Engineer: What is the target?

Analyst: An anti-sigma factor antagonist from Actinomycetota. Its site spans a loop and neighbouring helices, mixing hydrophobic and charged side chains.

Engineer: Here is the target sequence: MRGNPSPLNIVESRERTRTRVQLQGELDIATVPAVAERLHRLRDRHENVVLDLDELDFIDVRGMRLVLAAADDARRDGWSLAVTRGSRAVRLLLEILGIDDHLPHDGRIP

And the starting binder, a 75-residue minibinder: SDFEEIFRAMDDGDEEEWLAEEFDELLADIFRSFKRLARRNGGEIDDETMARFKEVAQEKLEDFERRFEEYRRRQ

Folding the sequences together gives this model.
Amino acid sequence: MRGNPSPLNIVESRERTRTRVQLQGELDIATVPAVAERLHRLRDRHENVVLDLDELDFIDVRGMRLVLAAADDARRDGWSLAVTRGSRAVRLLLEILGIDDHLPHDGRIP
Amino acid sequence: SDFEEIFRAMDDGDEEEWLAEEFDELLADIFRSFKRLARRNGGEIDDETMARFKEVAQEKLEDFERRFEEYRRRQ
Repeated sequence: MRGNPSPLNIVESRERTRTRVQLQGELDIATVPAVAERLHRLRDRHENVVLDLDELDFIDVRGMRLVLAAADDARRDGWSLAVTRGSRAVRLLLEILGIDDHLPHDGRIP
Repeated sequence: SDFEEIFRAMDDGDEEEWLAEEFDELLADIFRSFKRLARRNGGEIDDETMARFKEVAQEKLEDFERRFEEYRRRQ
């Protein structure tokens, strides 16, 4: 099947009022746990987070569920989370699946 | 949406593994198709390439949805 693990780079950077967590590569069953842990820590510290999917090359069912769960947590707990729309391929896929309608893209609002 | 219901079905029961495997293989196929289309266009991702990718992705996803609904009805 595959000889190599699915590569993912998690690039965290501080912006003026937010912490950007950029995902580069593939978000799948092998890489989801690392992202989940990172997001949980930022949530516990009450950081204003932007989950940046714009450099994501691939996302599977587990990756989609992670992002949806984070969005649900944000709504439930009042956690400040914005999610970018994604790379062109990822964005289109999320739109076709109707998932993007459930994500907090409103980091562009006020 | 119709796919939200499919996502929920993957959380429940013994069918979860089979459905998740099929969906993951479909997603891999869709992304491979995107890479192929982009490569044919010299690596550029322009509006025409995205339109063709949308057509391919929609066709594959709609076909999967029909098969899933047929499977559901026979349960």

Analyst: All structures and binding changes here are computed, with none measured at the bench. Each mutant is compared with the parent sequence, the best binder so far.

Engineer: Which way does E4A shift affinity?

Analyst: Neither way; predicted affinity is about unchanged. In binder helix 1, alanine gives up glutamate's hydrogen bond to target H102 but still touches it and adds target L68. That bond seems dispensable.

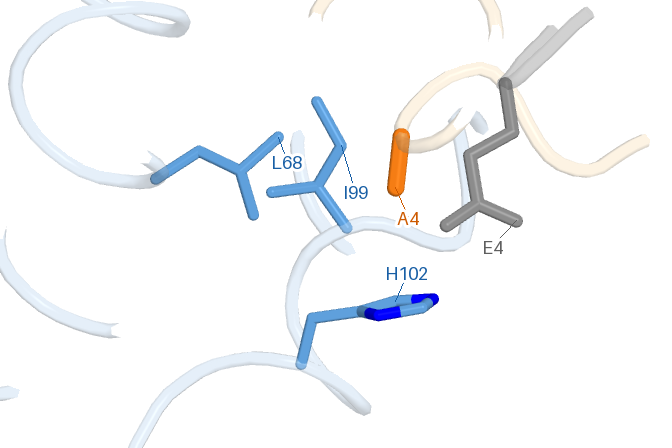
E4A near target L68, I99 and H102, with the old side chain gray, the new one orange and target residues blue. Only one of the repeated predictions is pictured each time, with dashes for its possible hydrogen bonds; the text counts only contacts that most of the models share.

Engineer: Up, down or flat: how does D24N affect binding?

Analyst: Flat, as modelled. Asparagine in helix 2 removes a negative charge beside target D60 and keeps the hydrogen bond to target V61's backbone. Easing that repulsion brings no evident gain in this sequence.

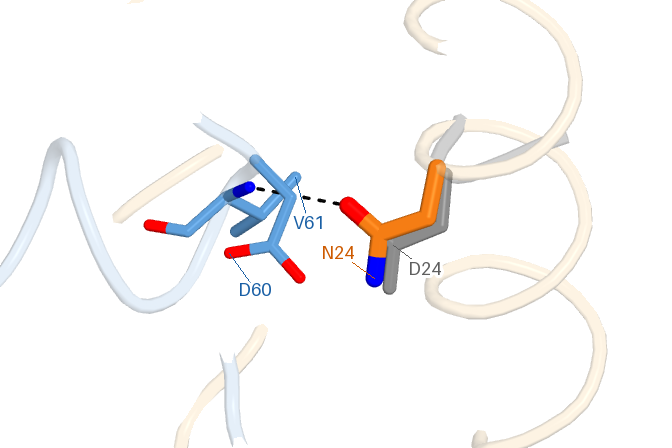
D24N beside target D60 and V61.

Engineer: What does Q58H do to the strength of the complex?

Analyst: It is predicted to weaken it. Both side chains lie against target I96 from helix 3. Binder D47 loses its salt bridge to target R88, but the contacts offer no clear explanation.

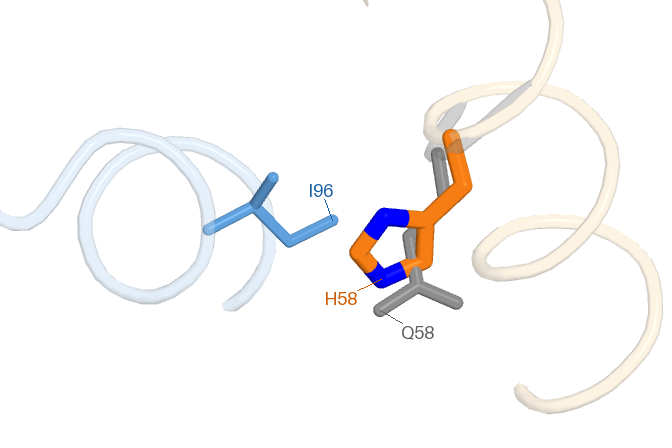
Q58H beside target I96.

Engineer: How would binding shift with F23Y+L27M?

Analyst: It would likely weaken sharply. In helix 2, tyrosine keeps phenylalanine's contact with target V61, but methionine holds only target L93, whereas leucine also meets D60, V61 and M64. Either that thinner packing or the added hydroxyl near a hydrophobic surface could be responsible.

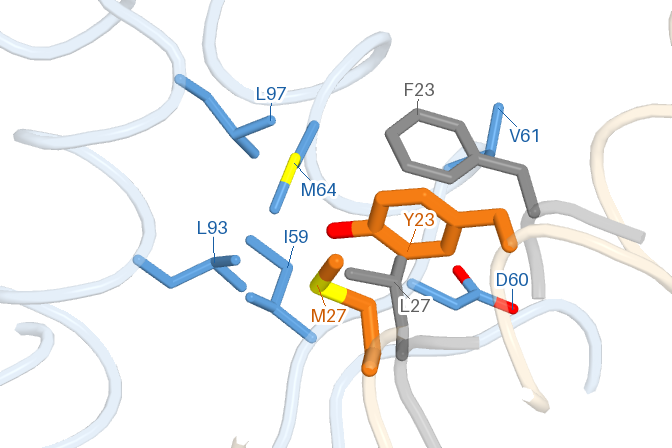
F23Y+L27M with target D60, V61, M64 and L93.

Engineer: Is E16Y+F23E likely to make the binder stickier?

Analyst: No, it is predicted to be far less sticky. Position 16, in helix 2, has no lasting target contact before or after. Binder E23 trades packing on target V61 for a salt bridge to R65, and binder D24 loses its bond to V61's backbone. Uncovering that valine may be costly, though the mutations are not separated.

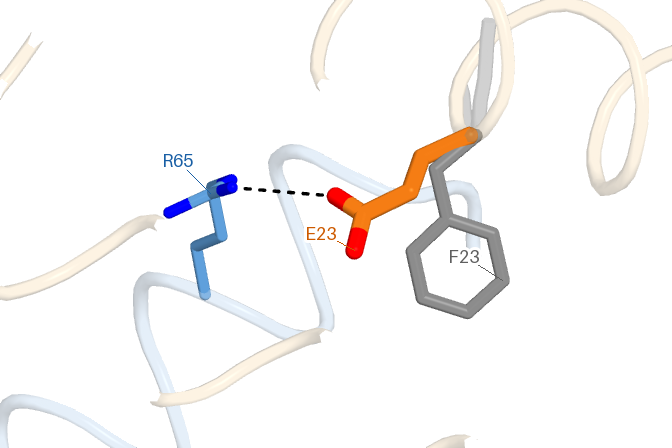
F23E near target R65, with the old binder laid onto the new pose.

Engineer: Would D11E+L61W outcompete the parent sequence?

Analyst: No, it is expected to lose. The longer acid in the loop after helix 1 touches target R65 but no longer forms a salt bridge. Tryptophan in helix 3 meets target I96 and L97, just as leucine does. The lost pairing or the extra bulk could be the cause.

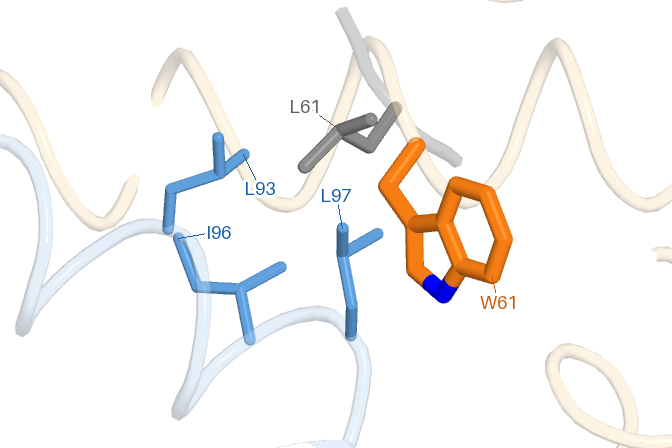
L61W near target L93, I96 and L97.

Engineer: In which direction does M10Y move affinity?

Analyst: Downward; predicted affinity drops. This loop residue keeps target V61 and adds R65, while binder F7 loses its contact with that arginine. The rigid ring may displace a neighbour that flexible methionine accommodates.

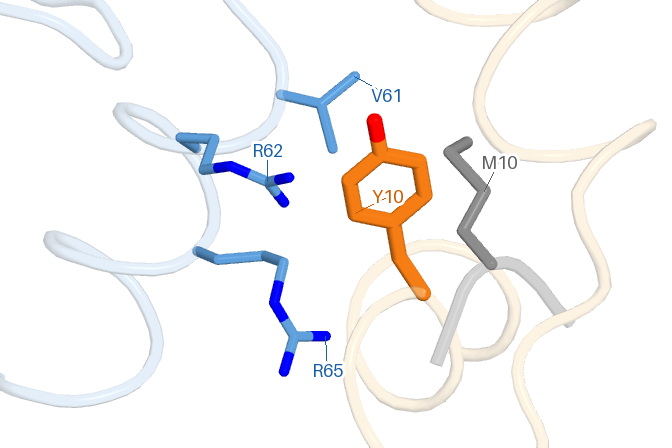
M10Y near target V61, R62 and R65.

Engineer: Is binding up, down or flat with Q58T?

Analyst: Flat, by prediction. The shorter threonine only grazes target I96, so close packing here seems optional. Histidine's penalty may therefore reflect an awkward ring.

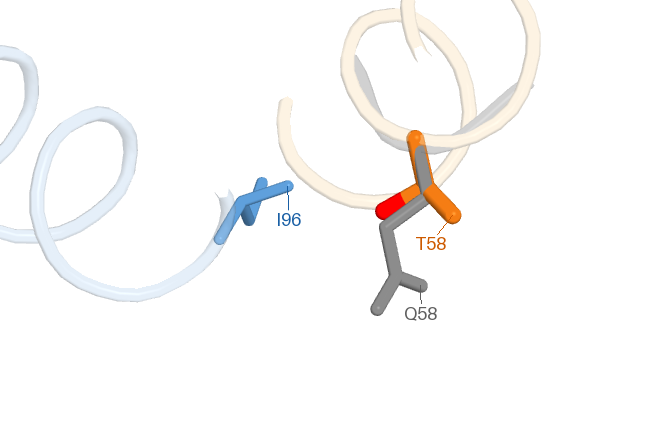
Q58T beside target I96.

Engineer: What does L27I+D46S do to the complex?

Analyst: Nothing notable to its computed strength. Isoleucine lets go of target D60 and V61 but retains the hydrophobic M64 and L93, which may suffice. Position 46, in the loop before helix 3, only brushes target R88 either way.

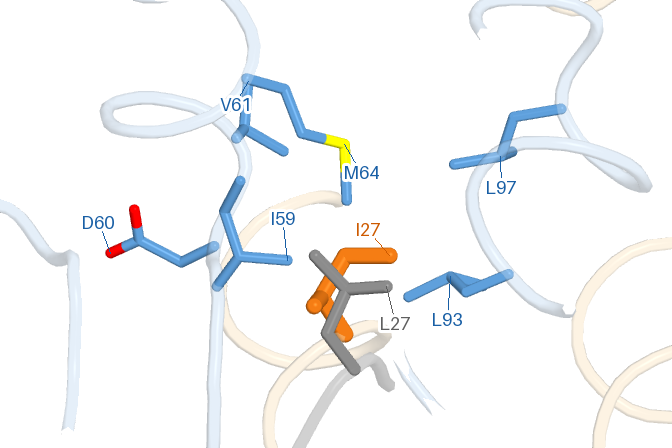
L27I near target D60, V61, M64 and L93.

Engineer: How would binding shift if the binder took on D47E?

Analyst: It would probably not shift. The aspartate in helix 3 forms a salt bridge with target R88, while glutamate finds no stable partner. That bridge apparently contributes little, so its loss is an unlikely explanation for Q58H.

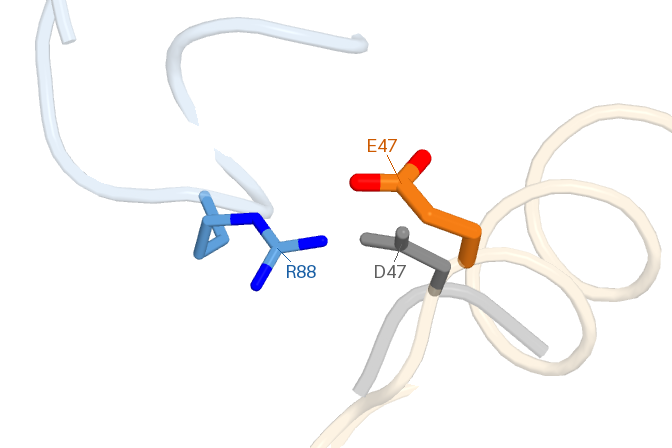
D47E near target R88.

Engineer: Is E4A+F31A likely to make the binder stickier?

Analyst: Yes, it is predicted to be stickier, and it becomes the parent sequence. Binder A4 rests against target L68, I99 and H102. In helix 2, phenylalanine spans target D57, F58, I59, A89, V90 and L93, whereas alanine touches only F58. Meanwhile binder F3 gains a backbone hydrogen bond to target L97, and binder R8 reaches target L68.

E4A alone is neutral, which points to F31A or the combination. Removing the ring may let the helices settle differently.

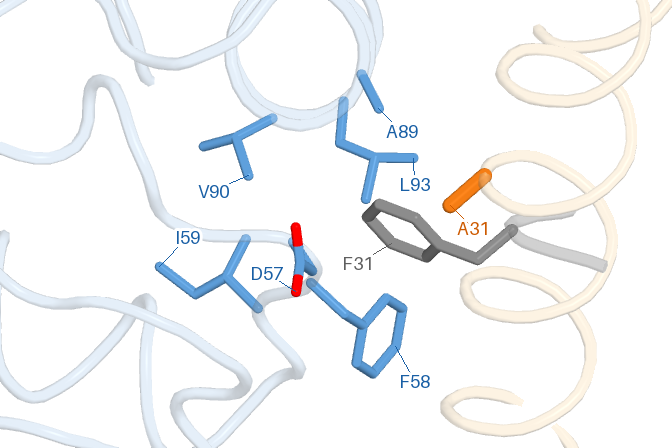
F31A near target D57, F58, I59, A89, V90 and L93.

Engineer: Would S1L+R8E outcompete this parent sequence?

Analyst: No, it is expected to lose badly. At the binder's tip, serine skims target L97 and G98, and leucine makes no lasting contact. In helix 1, arginine forms a salt bridge with target D72, hydrogen-bonds to H102 and lies against L68, despite the like-charged R75 nearby. Glutamate merely grazes L68 and R75. Reversing the charge near D72 is the likelier cause, though it is not isolated.

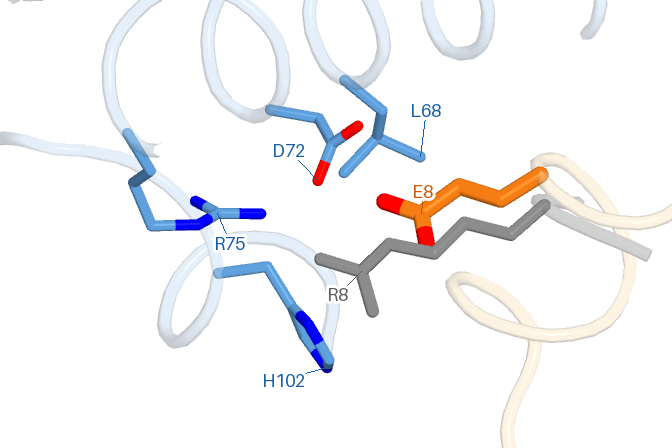
R8E near target L68, D72, R75 and H102.

Engineer: Which way does E16N shift affinity?

Analyst: Neither way, according to the prediction. In this parent sequence, binder E16 forms salt bridges with target R62 and R65, and neutral asparagine abandons both. Such pairings may yield little because water competes for the charges.

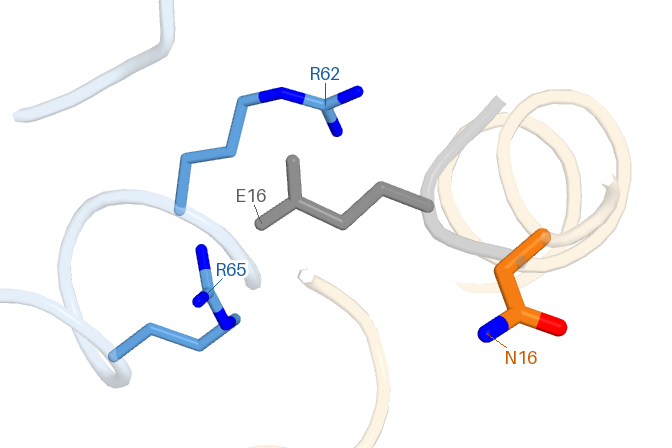
E16N near target R62 and R65.

Engineer: Up, down or flat for D24N on this parent sequence?

Analyst: Up, as modelled, and it is carried forward. Asparagine again removes the repulsion and keeps the bond to target V61's backbone, but now it also hydrogen-bonds to target D60. The earlier pair of mutations may position the amide to donate that bond, so a neutral mutation can pay off in a new setting.

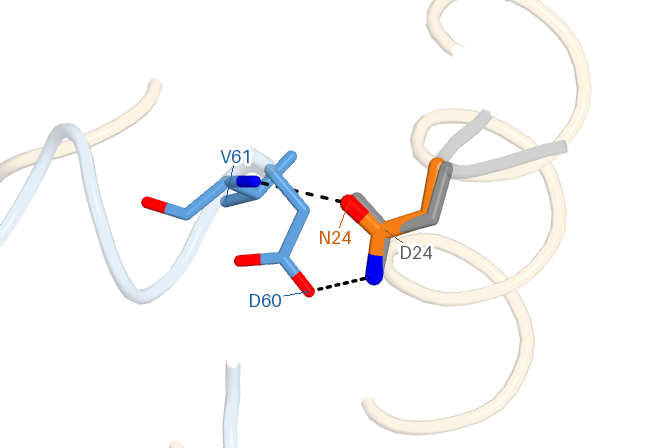
D24N with target D60 and V61.

Engineer: What does R8Y+A31K do to the strength of the complex?

Analyst: It is predicted to weaken it greatly. Tyrosine loses arginine's bonds to target D72 and H102, hardly reaching L68 or D72. Lysine keeps target F58 and gains a salt bridge to target E26, while binder N24 loses its bond to target D60. Losing the arginine or refilling position 31 could each contribute.

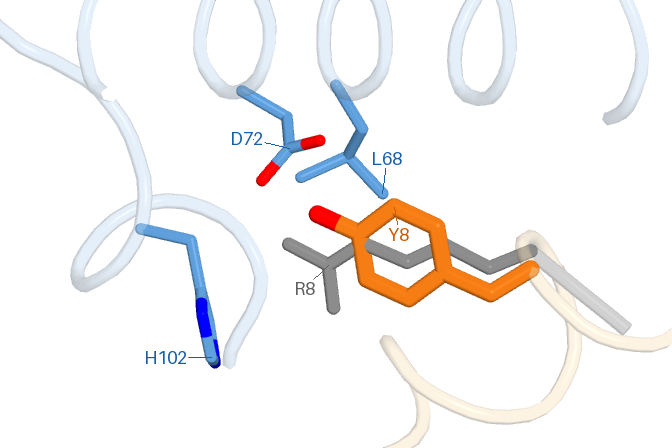
R8Y near target L68, D72 and H102.

Engineer: How would binding shift with N24F+F34I?

Analyst: It would likely weaken considerably. Phenylalanine at 24 still touches target V61 but cannot hydrogen-bond to its backbone or to D60. Further along helix 2, isoleucine keeps the contacts with target R88, A89 and L92. The lost hydrogen bonds are the more visible suspect, though both mutations may matter.

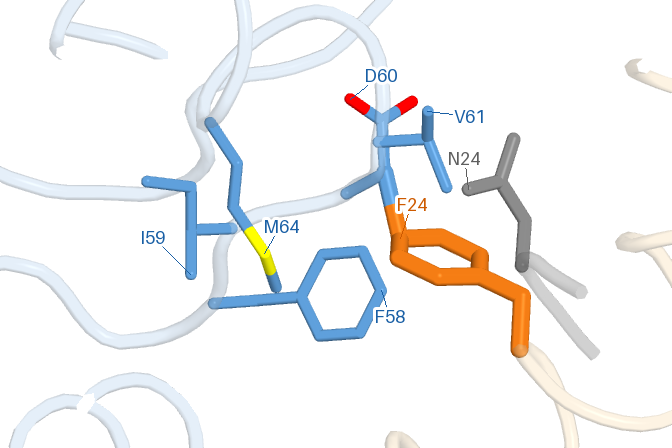
N24F near target F58, D60 and V61.

Engineer: Which design is best overall?

Analyst: The one carrying E4A+D24N+F31A, which is predicted to bind far better than the start, with a confidently modelled interface. Its sequence is: SDFAEIFRAMDDGDEEEWLAEEFNELLADIARSFKRLARRNGGEIDDETMARFKEVAQEKLEDFERRFEEYRRRQ

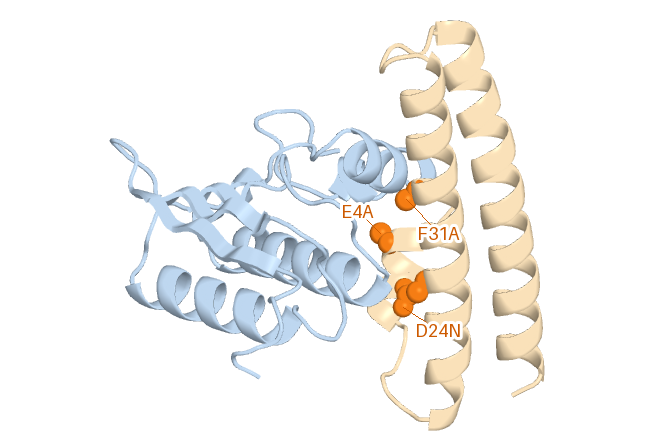
The final complex, with the target pale blue, the binder pale orange and side chains that differ from the start as orange spheres.

Engineer: What does this target want from a binder?

Analyst: The predictions favor a hydrophobic face, with binder F3, F7, F23, L27, I30, F34, F53 and L61 covering the target's F58, V61, M64, A89, L92, L93, I96, L97 and I99. Several of those binder positions are never varied, so their role is inferred from contacts.

Around that face, the predictions favor small alanines at binder positions 4 and 31 together, an amide at 24 for target D60 and the V61 backbone, and arginine at 8 for target D72 and H102. Salt bridges from binder positions 16 and 47 look optional.

They disfavor tyrosine at binder position 10 and histidine at 58. On the weaker evidence of paired mutations, they also argue against replacing binder R8, putting polar groups at 23 or methionine at 27, and adding bulk at 24, 31 or 61. Extra contacts alone do not promise stronger predicted binding.